The starting design is a 90-residue helical minibinder that lays its third and fourth helices against a stress-response A/B barrel domain-containing protein from Triticeae. Every structure here is computed, and every effect on binding is a model's estimate rather than a measurement.

Target sequence: MAEFKHLCMAKFKEGVVVEDIIQELTKLAAELDTVKYFGWGKDVLNQEALTQGFTHVFVMTFASAEDLAACMGHEKHTAFAATFMAALDKVVVMDFPLVFVKPAPPLA

Starting binder: SRRLSERVAREVERLAEEAIRDASKADEHLEYMRRVAGDRRKGRGIRNAYRVAVRYLDQVRDPKGFIAADIADPALFFLRRSVRLQLAVS

A model of the two together, with the target as the first chain:
Amino acid sequence: MAEFKHLCMAKFKEGVVVEDIIQELTKLAAELDTVKYFGWGKDVLNQEALTQGFTHVFVMTFASAEDLAACMGHEKHTAFAATFMAALDKVVVMDFPLVFVKPAPPLA
Amino acid sequence: SRRLSERVAREVERLAEEAIRDASKADEHLEYMRRVAGDRRKGRGIRNAYRVAVRYLDQVRDPKGFIAADIADPALFFLRRSVRLQLAVS
Repeated sequence: MAEFKHLCMAKFKEGVVVEDIIQELTKLAAELDTVKYFGWGKDVLNQEALTQGFTHVFVMTFASAEDLAACMGHEKHTAFAATFMAALDKVVVMDFPLVFVKPAPPLA
Repeated sequence: SRRLSERVAREVERLAEEAIRDASKADEHLEYMRRVAGDRRKGRGIRNAYRVAVRYLDQVRDPKGFIAADIADPALFFLRRSVRLQLAVS
């Protein structure tokens, strides 16, 4: 089963209430039928030379590249994206088909 | 083809950037882009590329018809990504 990932690494501007941004993104992900999974994490080591200042990672999973494209073009996503980008000091976005090298164990 | 997709992407990005930088061109460019987005003689990828660009531009327009500078560059970032994604999947 193919998975297509939309990965966003972020550094937020000083003074941004990141929890509010995450709550809004979580709501958006739940509202968009094309989003199969959504998750996020904050870097635990805070070693700027190794992270280049990025602090958070956000990952959306789609069943296909077409579903990713539909999500990225969705009106709710484009509205949130503008607000999200205004909160960022810098960002990296990658979109890719996930290559499974070590498959998950079968459930039984 | 990839060359055609690159030319379309550059055209959409140019129109979007010009619309943001020059308010006197914004309405004309958006009208043209909406027309291409609805032109069934164009392929789905081309129509979707123009459509998504219009959606991003509509989100950053000031209620007075001006795009706020502090959100225009972030919107162009996502616009470029989304436009090229639409062309790549078609």

Binder helix 3 sets V52, R55, Y56 and Q59 along a largely helical stretch of the target, from G73 to A81. Helix 4 spans both helices and strands. Its I71, P74, F77 and F78 cover a hydrophobic patch around target M85, its R81 pairs with target D95, and its L85, Q86 and V89 gather around target A69. Each variant is compared with the reference, the best design up to that point.

## Arginine at 77

What does F77→R do to helix 4? The variant comes out behind in the prediction. F77 rests on target M85, V91 and V93, all nonpolar, and with arginine there the binder cannot be placed reliably. A charged group probably gives up water on this patch without finding a partner in return. F77 stays.

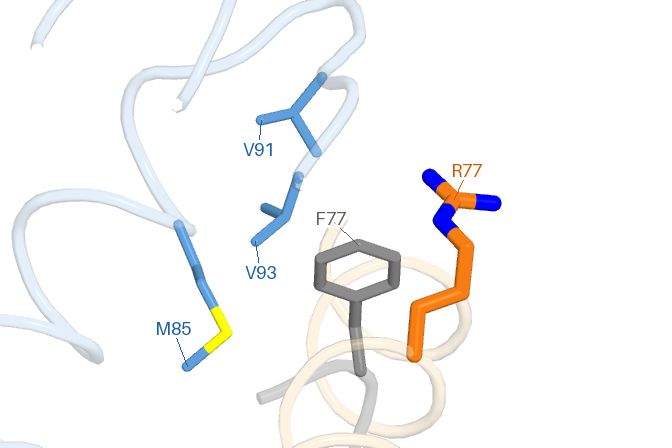
F77→R beside target M85, V91 and V93, with the old side chain in gray, the new one in orange and target residues in blue. Each close-up shows one of several predicted models, with close polar atoms joined by dashes; the text goes by what most predictions agree on, which may be fewer bonds.

## Arginine at 56

How does helix 3 respond to Y56→R? The calculation strongly disfavors it. The tyrosine lies against target T78 and A81, while the variant has no dependable bound arrangement to inspect. Those small, uncharged target residues plausibly offer little to a long cation. The starting design remains the reference.

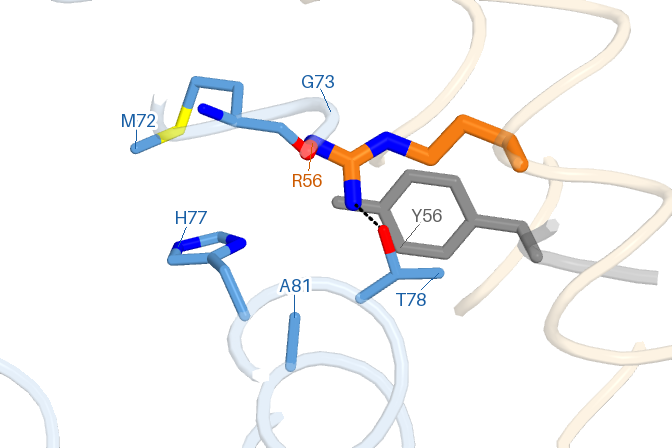
Y56→R near target M72, H77, T78 and A81.

## Phenylalanine at 86

What follows when Q86→F trades an amide for a ring? The variant is predicted to bind more weakly and is set aside. Q86 both touches target A69 and hydrogen-bonds to its backbone. A phenylalanine side chain cannot make that bond, which may explain the result, though the new complex is too uncertain to show it.

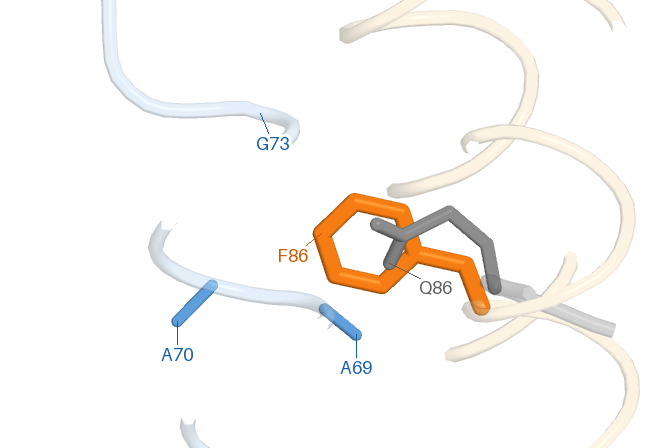
Q86→F facing target A69, A70 and G73.

## Tyrosine at 81

Does R81→Y help or hurt? Its predicted effect is positive, and the variant becomes the reference. Arginine leans on target V93 and forms a salt bridge with D95. Tyrosine keeps V93, hydrogen-bonds to target H6 and D95, and fits its ring against both of them and M72. The site mixes polar and nonpolar groups, so a ring tipped with a hydroxyl seems to suit it better than a charge does.

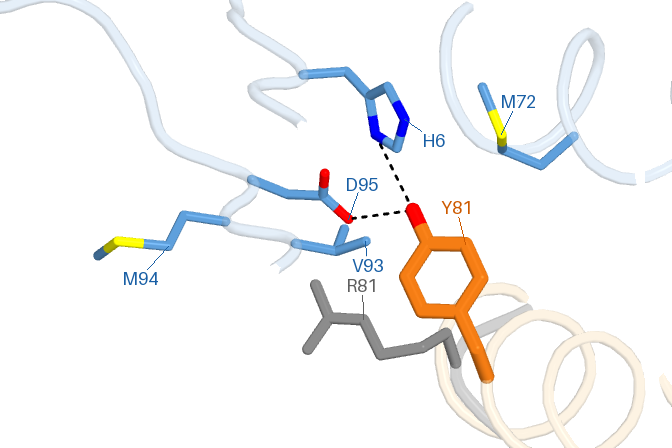
R81→Y among target H6, M72, V93 and D95.

## Glycine at 81

What if Y81→G removes that side chain altogether? The variant falls behind in the prediction. Glycine makes no lasting contact with the target, so the hydrogen bonds to H6 and D95 disappear along with the ring's packing. Its flexibility may also loosen helix 4. Y81 is kept.

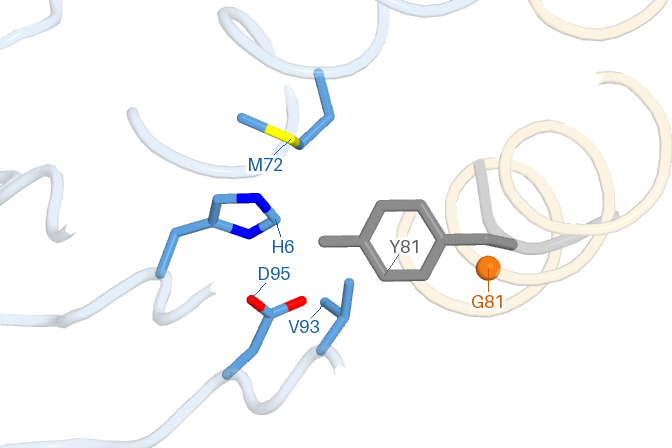
Y81→G with target H6, M72, V93 and D95.

## Arginine at 56, with Y81

How does Y56→R fare now that the reference carries Y81? It is disfavored by the calculation and is not adopted. Arginine still reaches target T78 but loses target A81. Elsewhere, binder Q59 gains a hydrogen bond to target T78, while binder Q86 stops resting against target A69. The added bond apparently does not make up for placing a charge on this uncharged spot.

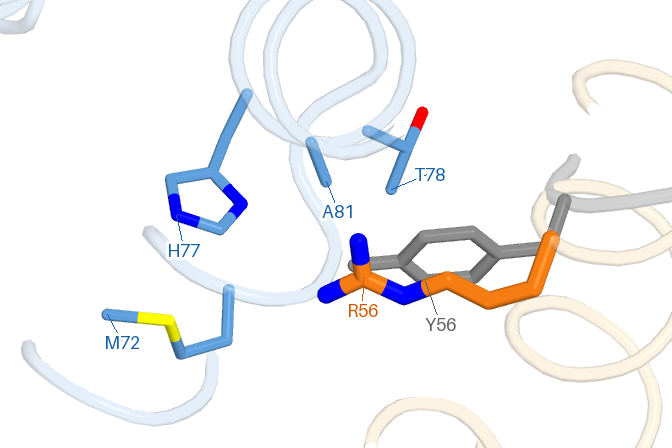
Y56→R in the binder carrying Y81, beside target M72, H77, T78 and A81.

## Methionine at 77

What difference does F77→M make? The prediction is essentially level, so F77 remains. In this reference the ring lies on target V91. Methionine only grazes that residue, and binder V60 picks up a contact with target A82. Set beside the arginine result, this suggests that nonpolar character matters more at 77 than the ring itself.

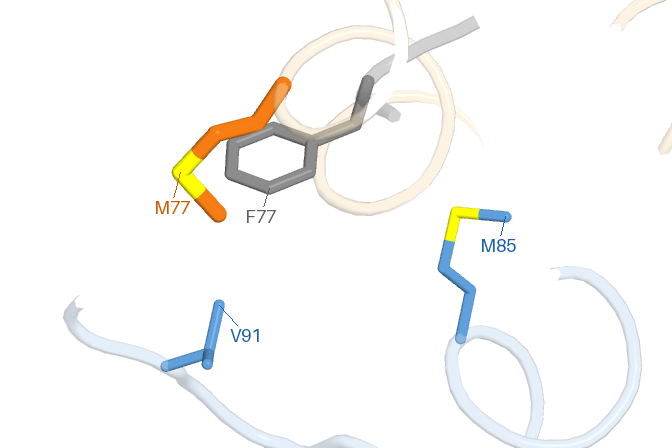
F77→M next to target M85 and V91.

## Alanine at 81

Where does Y81→A land? It comes out far behind in the prediction and is dropped. A methyl group cannot replace tyrosine's hydrogen bonds to target H6 and D95 or its reach to M72 and V93, and no trustworthy complex emerges. The contacts do not explain why alanine, normally the better helix former, fares worse than glycine.

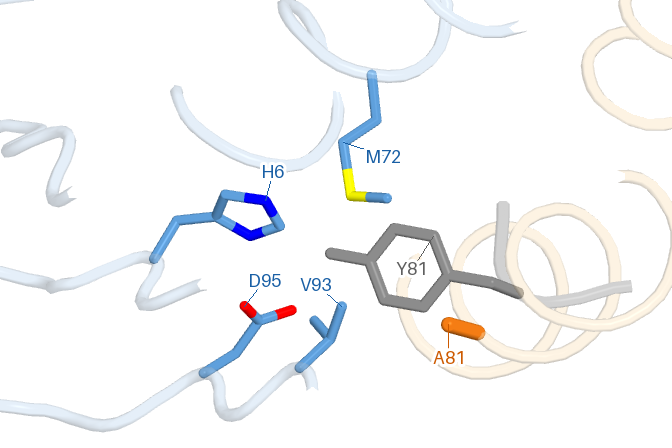
Y81→A opposite target H6, M72, V93 and D95.

## Tryptophan at 85

How does the interface take the larger side chain of L85→W? The predicted effect is negative. Leucine nestles among target L68, A69 and M72. Tryptophan retains L68 and A69, extends to target F4 and A65 and hydrogen-bonds to D95, but it gives up M72. Leucine's fit may be worth more than this wider reach, and L85 stays.

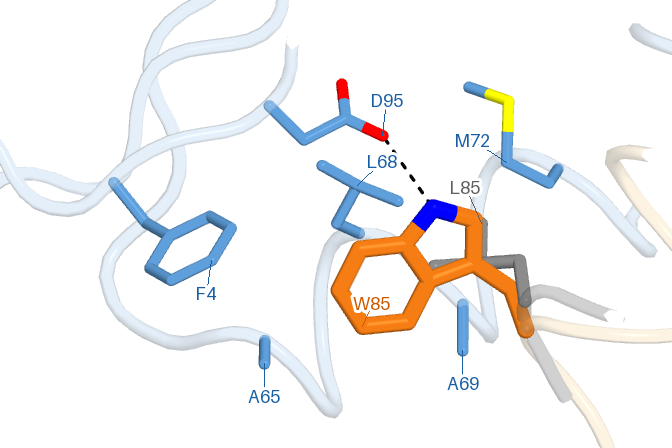
L85→W amid target F4, A65, L68, A69, M72 and D95.

## Tryptophan at 86

And one position along, what comes of Q86→W? This variant is predicted to bind more weakly, so Q86 is retained. The indole spreads over target E66, A69 and A70, without glutamine's bond to the A69 backbone. Binder R44 gains a salt bridge to target E66, and binder Y56 gains hydrogen bonds to target H77 and the M72 backbone. Meanwhile binder L85 leaves target M72, and binder V89 leaves target A69. Both rings tried at 86 lose out, which points to the value of the slim amide and its bond.

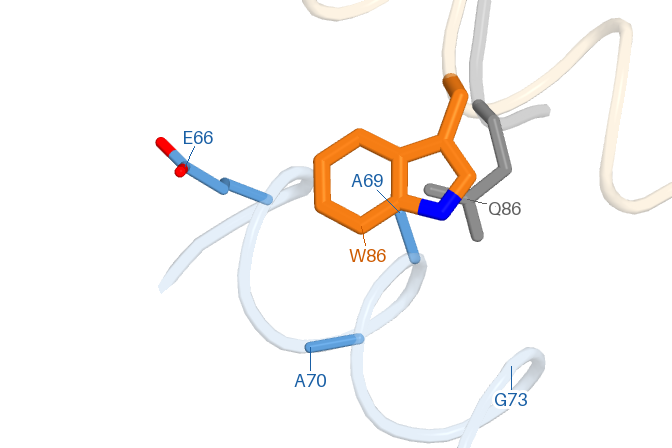
Q86→W over target E66, A69, A70 and G73.

## Tryptophan at 59

What does Q59→W bring to helix 3? The calculation disfavors it, and the reference is unchanged. Glutamine lies along target T78 and A79, whereas tryptophan moves over to target A82, M85 and A86. That nonpolar surface looks suitable, but helix 4 already covers part of it, so the ring may add little while abandoning glutamine's contacts.

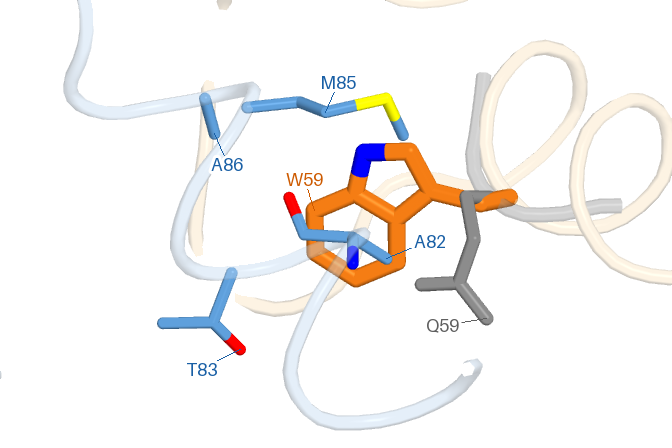
Q59→W near target A82, T83, M85 and A86, with the old binder superposed on the new pose.

## Proline at 85

What happens with L85→P? Binding is predicted to be much weaker, and the mutation is discarded. Leucine's place against target L68, A69 and M72 depends on a well-formed helix 4. Proline lacks the backbone NH that a helix needs, so it probably distorts the helix as well as removing leucine's bulk. The model finds no convincing way to seat this binder.

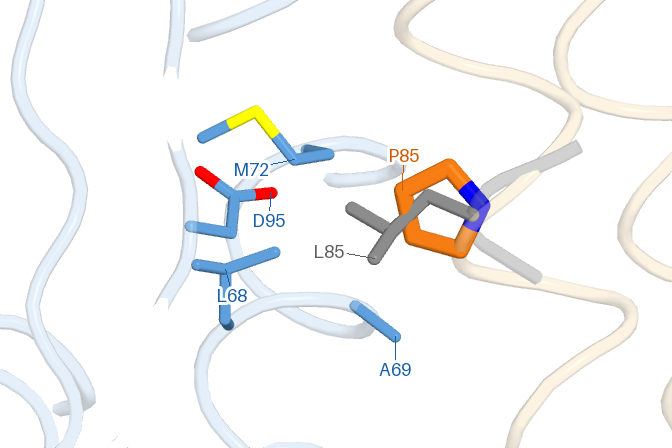
L85→P by target L68, A69, M72 and D95.

## Lysine at 74

Which way does P74→K move the prediction? The variant comes out ahead and takes over as the reference. Proline touches only target M85. Lysine keeps that contact, adds target L88 and hydrogen-bonds to the backbone of D89. Its carbon chain appears to suit the nonpolar patch while its amino group finds a partner at the edge of a strand. Replacing proline may also steady the helix, but this variant cannot separate the two effects.

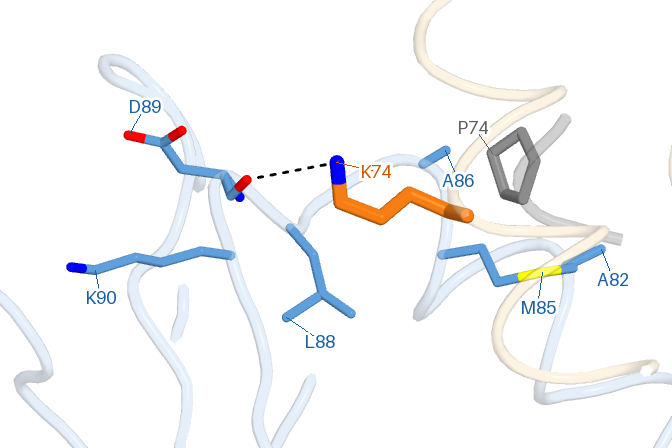
P74→K alongside target M85, L88 and D89.

## Phenylalanine at 81

Y81→F removes only a hydroxyl, so does anything change? The predicted effect is negative, and tyrosine stays. The ring still meets target H6, V93 and D95, but the hydrogen bonds to H6 and D95 are gone, as is the contact with M72. This is the cleanest sign that the hydroxyl contributes something beyond the ring.

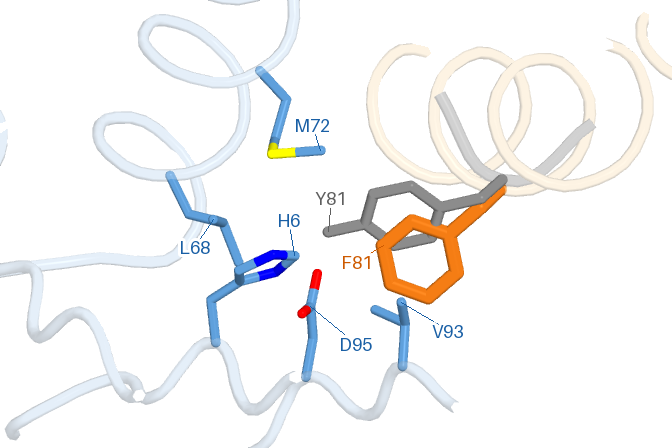
Y81→F among target H6, L68, M72, V93 and D95.

## Valine at 78

How does a smaller hydrophobic residue perform in F78→V? It is heavily disfavored by the calculation. In the reference, F78 spans target F84, M85, L88 and V91, whereas valine reaches M85 alone. The short, branched side chain likely leaves this hydrophobic site underfilled, and it is also less at home in a helix. F78 is kept.

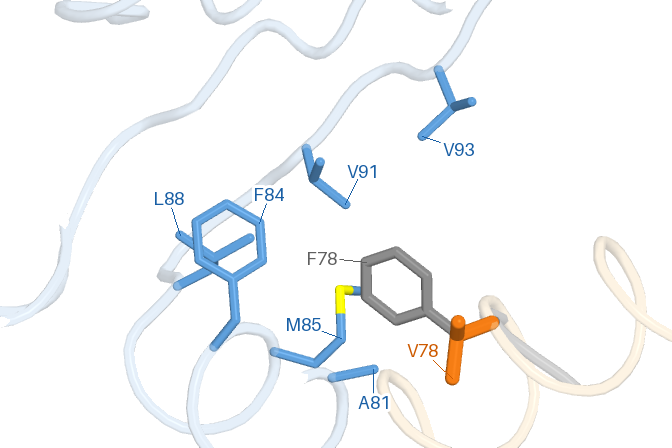
F78→V against target F84, M85, L88 and V91.

## Glutamine at 51

What is the effect of removing a charge with R51→Q? The prediction hardly moves, and the reference stands. Neither side chain holds a consistent contact with the target, so this position on helix 3 seems to lie outside the working interface.

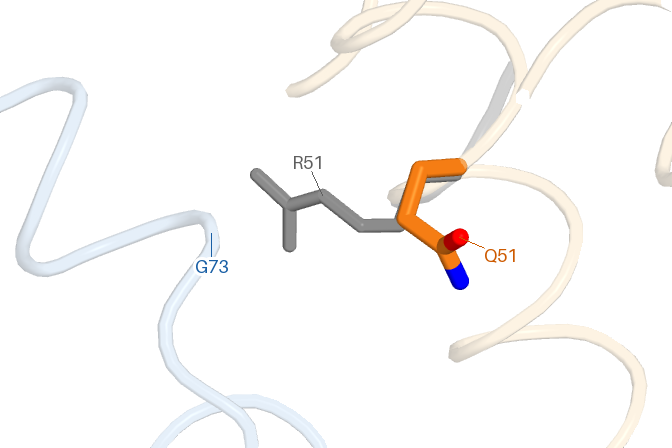
R51→Q, shown with target G73.

## Tyrosine at 70

What about D70→Y, an acid exchanged for an aromatic residue? The predicted effect is strongly negative, so D70 stays. In the reference, the aspartate forms a salt bridge with K13 in a target loop. Tyrosine cannot supply that charge, and the variant's position on the target becomes uncertain. The ion pair may secure this end of helix 4.

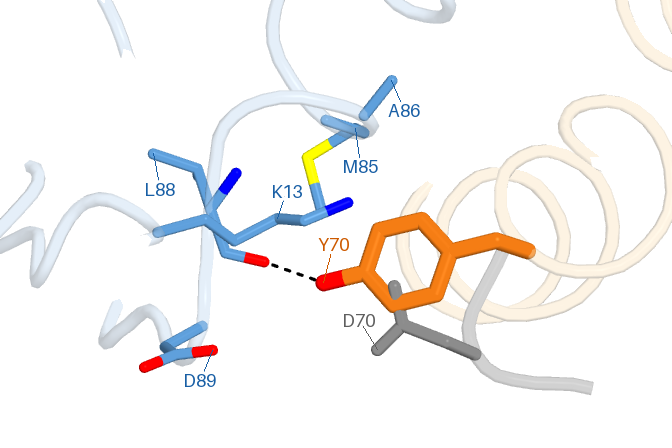
D70→Y near target K13, M85, A86, L88 and D89.

## Lysine at 51

How does R51→K, which keeps the positive charge, compare? The calculation rates it about even with the reference, and R51 remains. Lysine, like arginine and glutamine, has no regular partner on the target, in keeping with a position that contributes little to the interface.

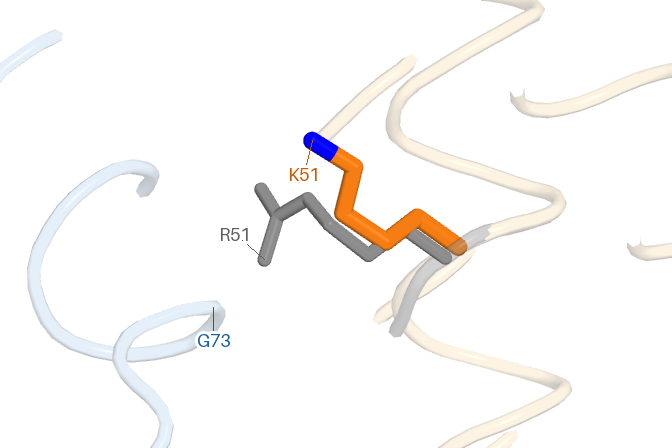
R51→K, shown with target G73.

## Leucine at 56

What results when Y56→L replaces the ring with an aliphatic side chain? The variant is predicted to bind more tightly and becomes the reference. Just before this mutation, tyrosine contacts target T78, A81 and M85. Leucine touches only T78, but binder V60 now settles against target A82. A compact nonpolar residue may let helix 3 sit better. Arginine also keeps only T78 and is disfavored, so the character of the side chain seems to matter more than its list of neighbors.

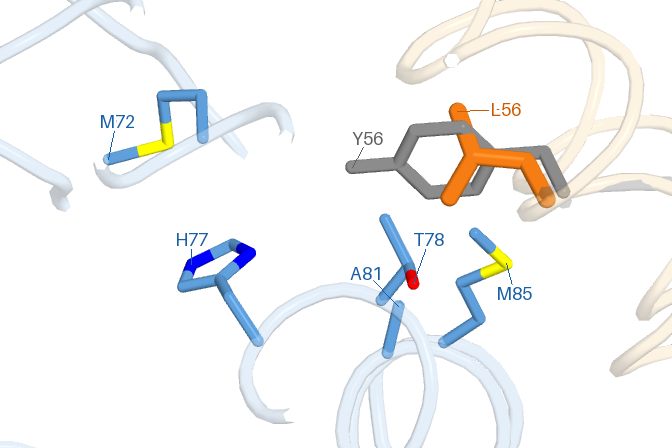
Y56→L beside target M72, H77, T78, A81 and M85.

## The resulting design

The best design overall carries Y56→L/P74→K/R81→Y. It comes out far ahead of the start in the prediction, with a confidently modelled interface.

Final binder: SRRLSERVAREVERLAEEAIRDASKADEHLEYMRRVAGDRRKGRGIRNAYRVAVRLLDQVRDPKGFIAADIADKALFFLRYSVRLQLAVS

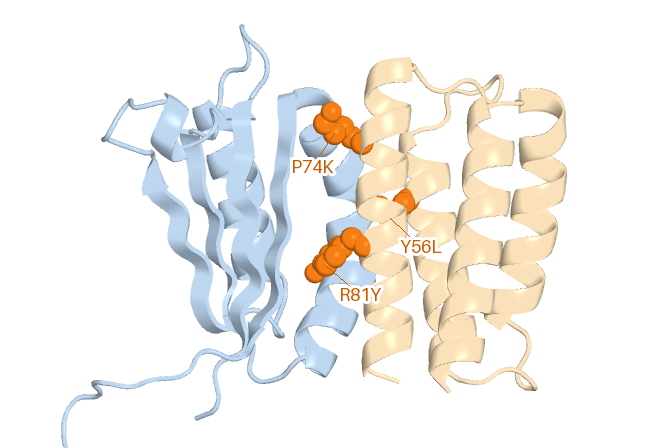
The final complex, with the target in pale blue, the binder in pale orange and the side chains that differ from the start as orange spheres.

What does this target want from a binder? The predictions favor a helix 4 that matches each patch it crosses. At its center they favor phenylalanine at 78, filling the hydrophobic site around target F84 and V91, and tyrosine at 81, with its hydroxyl bonded to target H6 and D95. Toward one end they favor aspartate at 70, facing target K13, and lysine at 74, reaching the target's D89 backbone. Toward the other they favor leucine at 85 and a hydrogen-bonding glutamine at 86, both on target A69. Binder position 77 accepts either phenylalanine or methionine.

On helix 3, the calculation prefers a compact nonpolar leucine at 56 and glutamine over tryptophan at 59, and it is indifferent to the mutations tried at 51. Across the binder, the predictions argue against arginine at 56 or 77, smaller side chains at 78 or 81, an aromatic in place of the acid at 70, and proline at 85. They also disfavor bulky rings at 59, 85 and 86, even where those rings touch more of the target.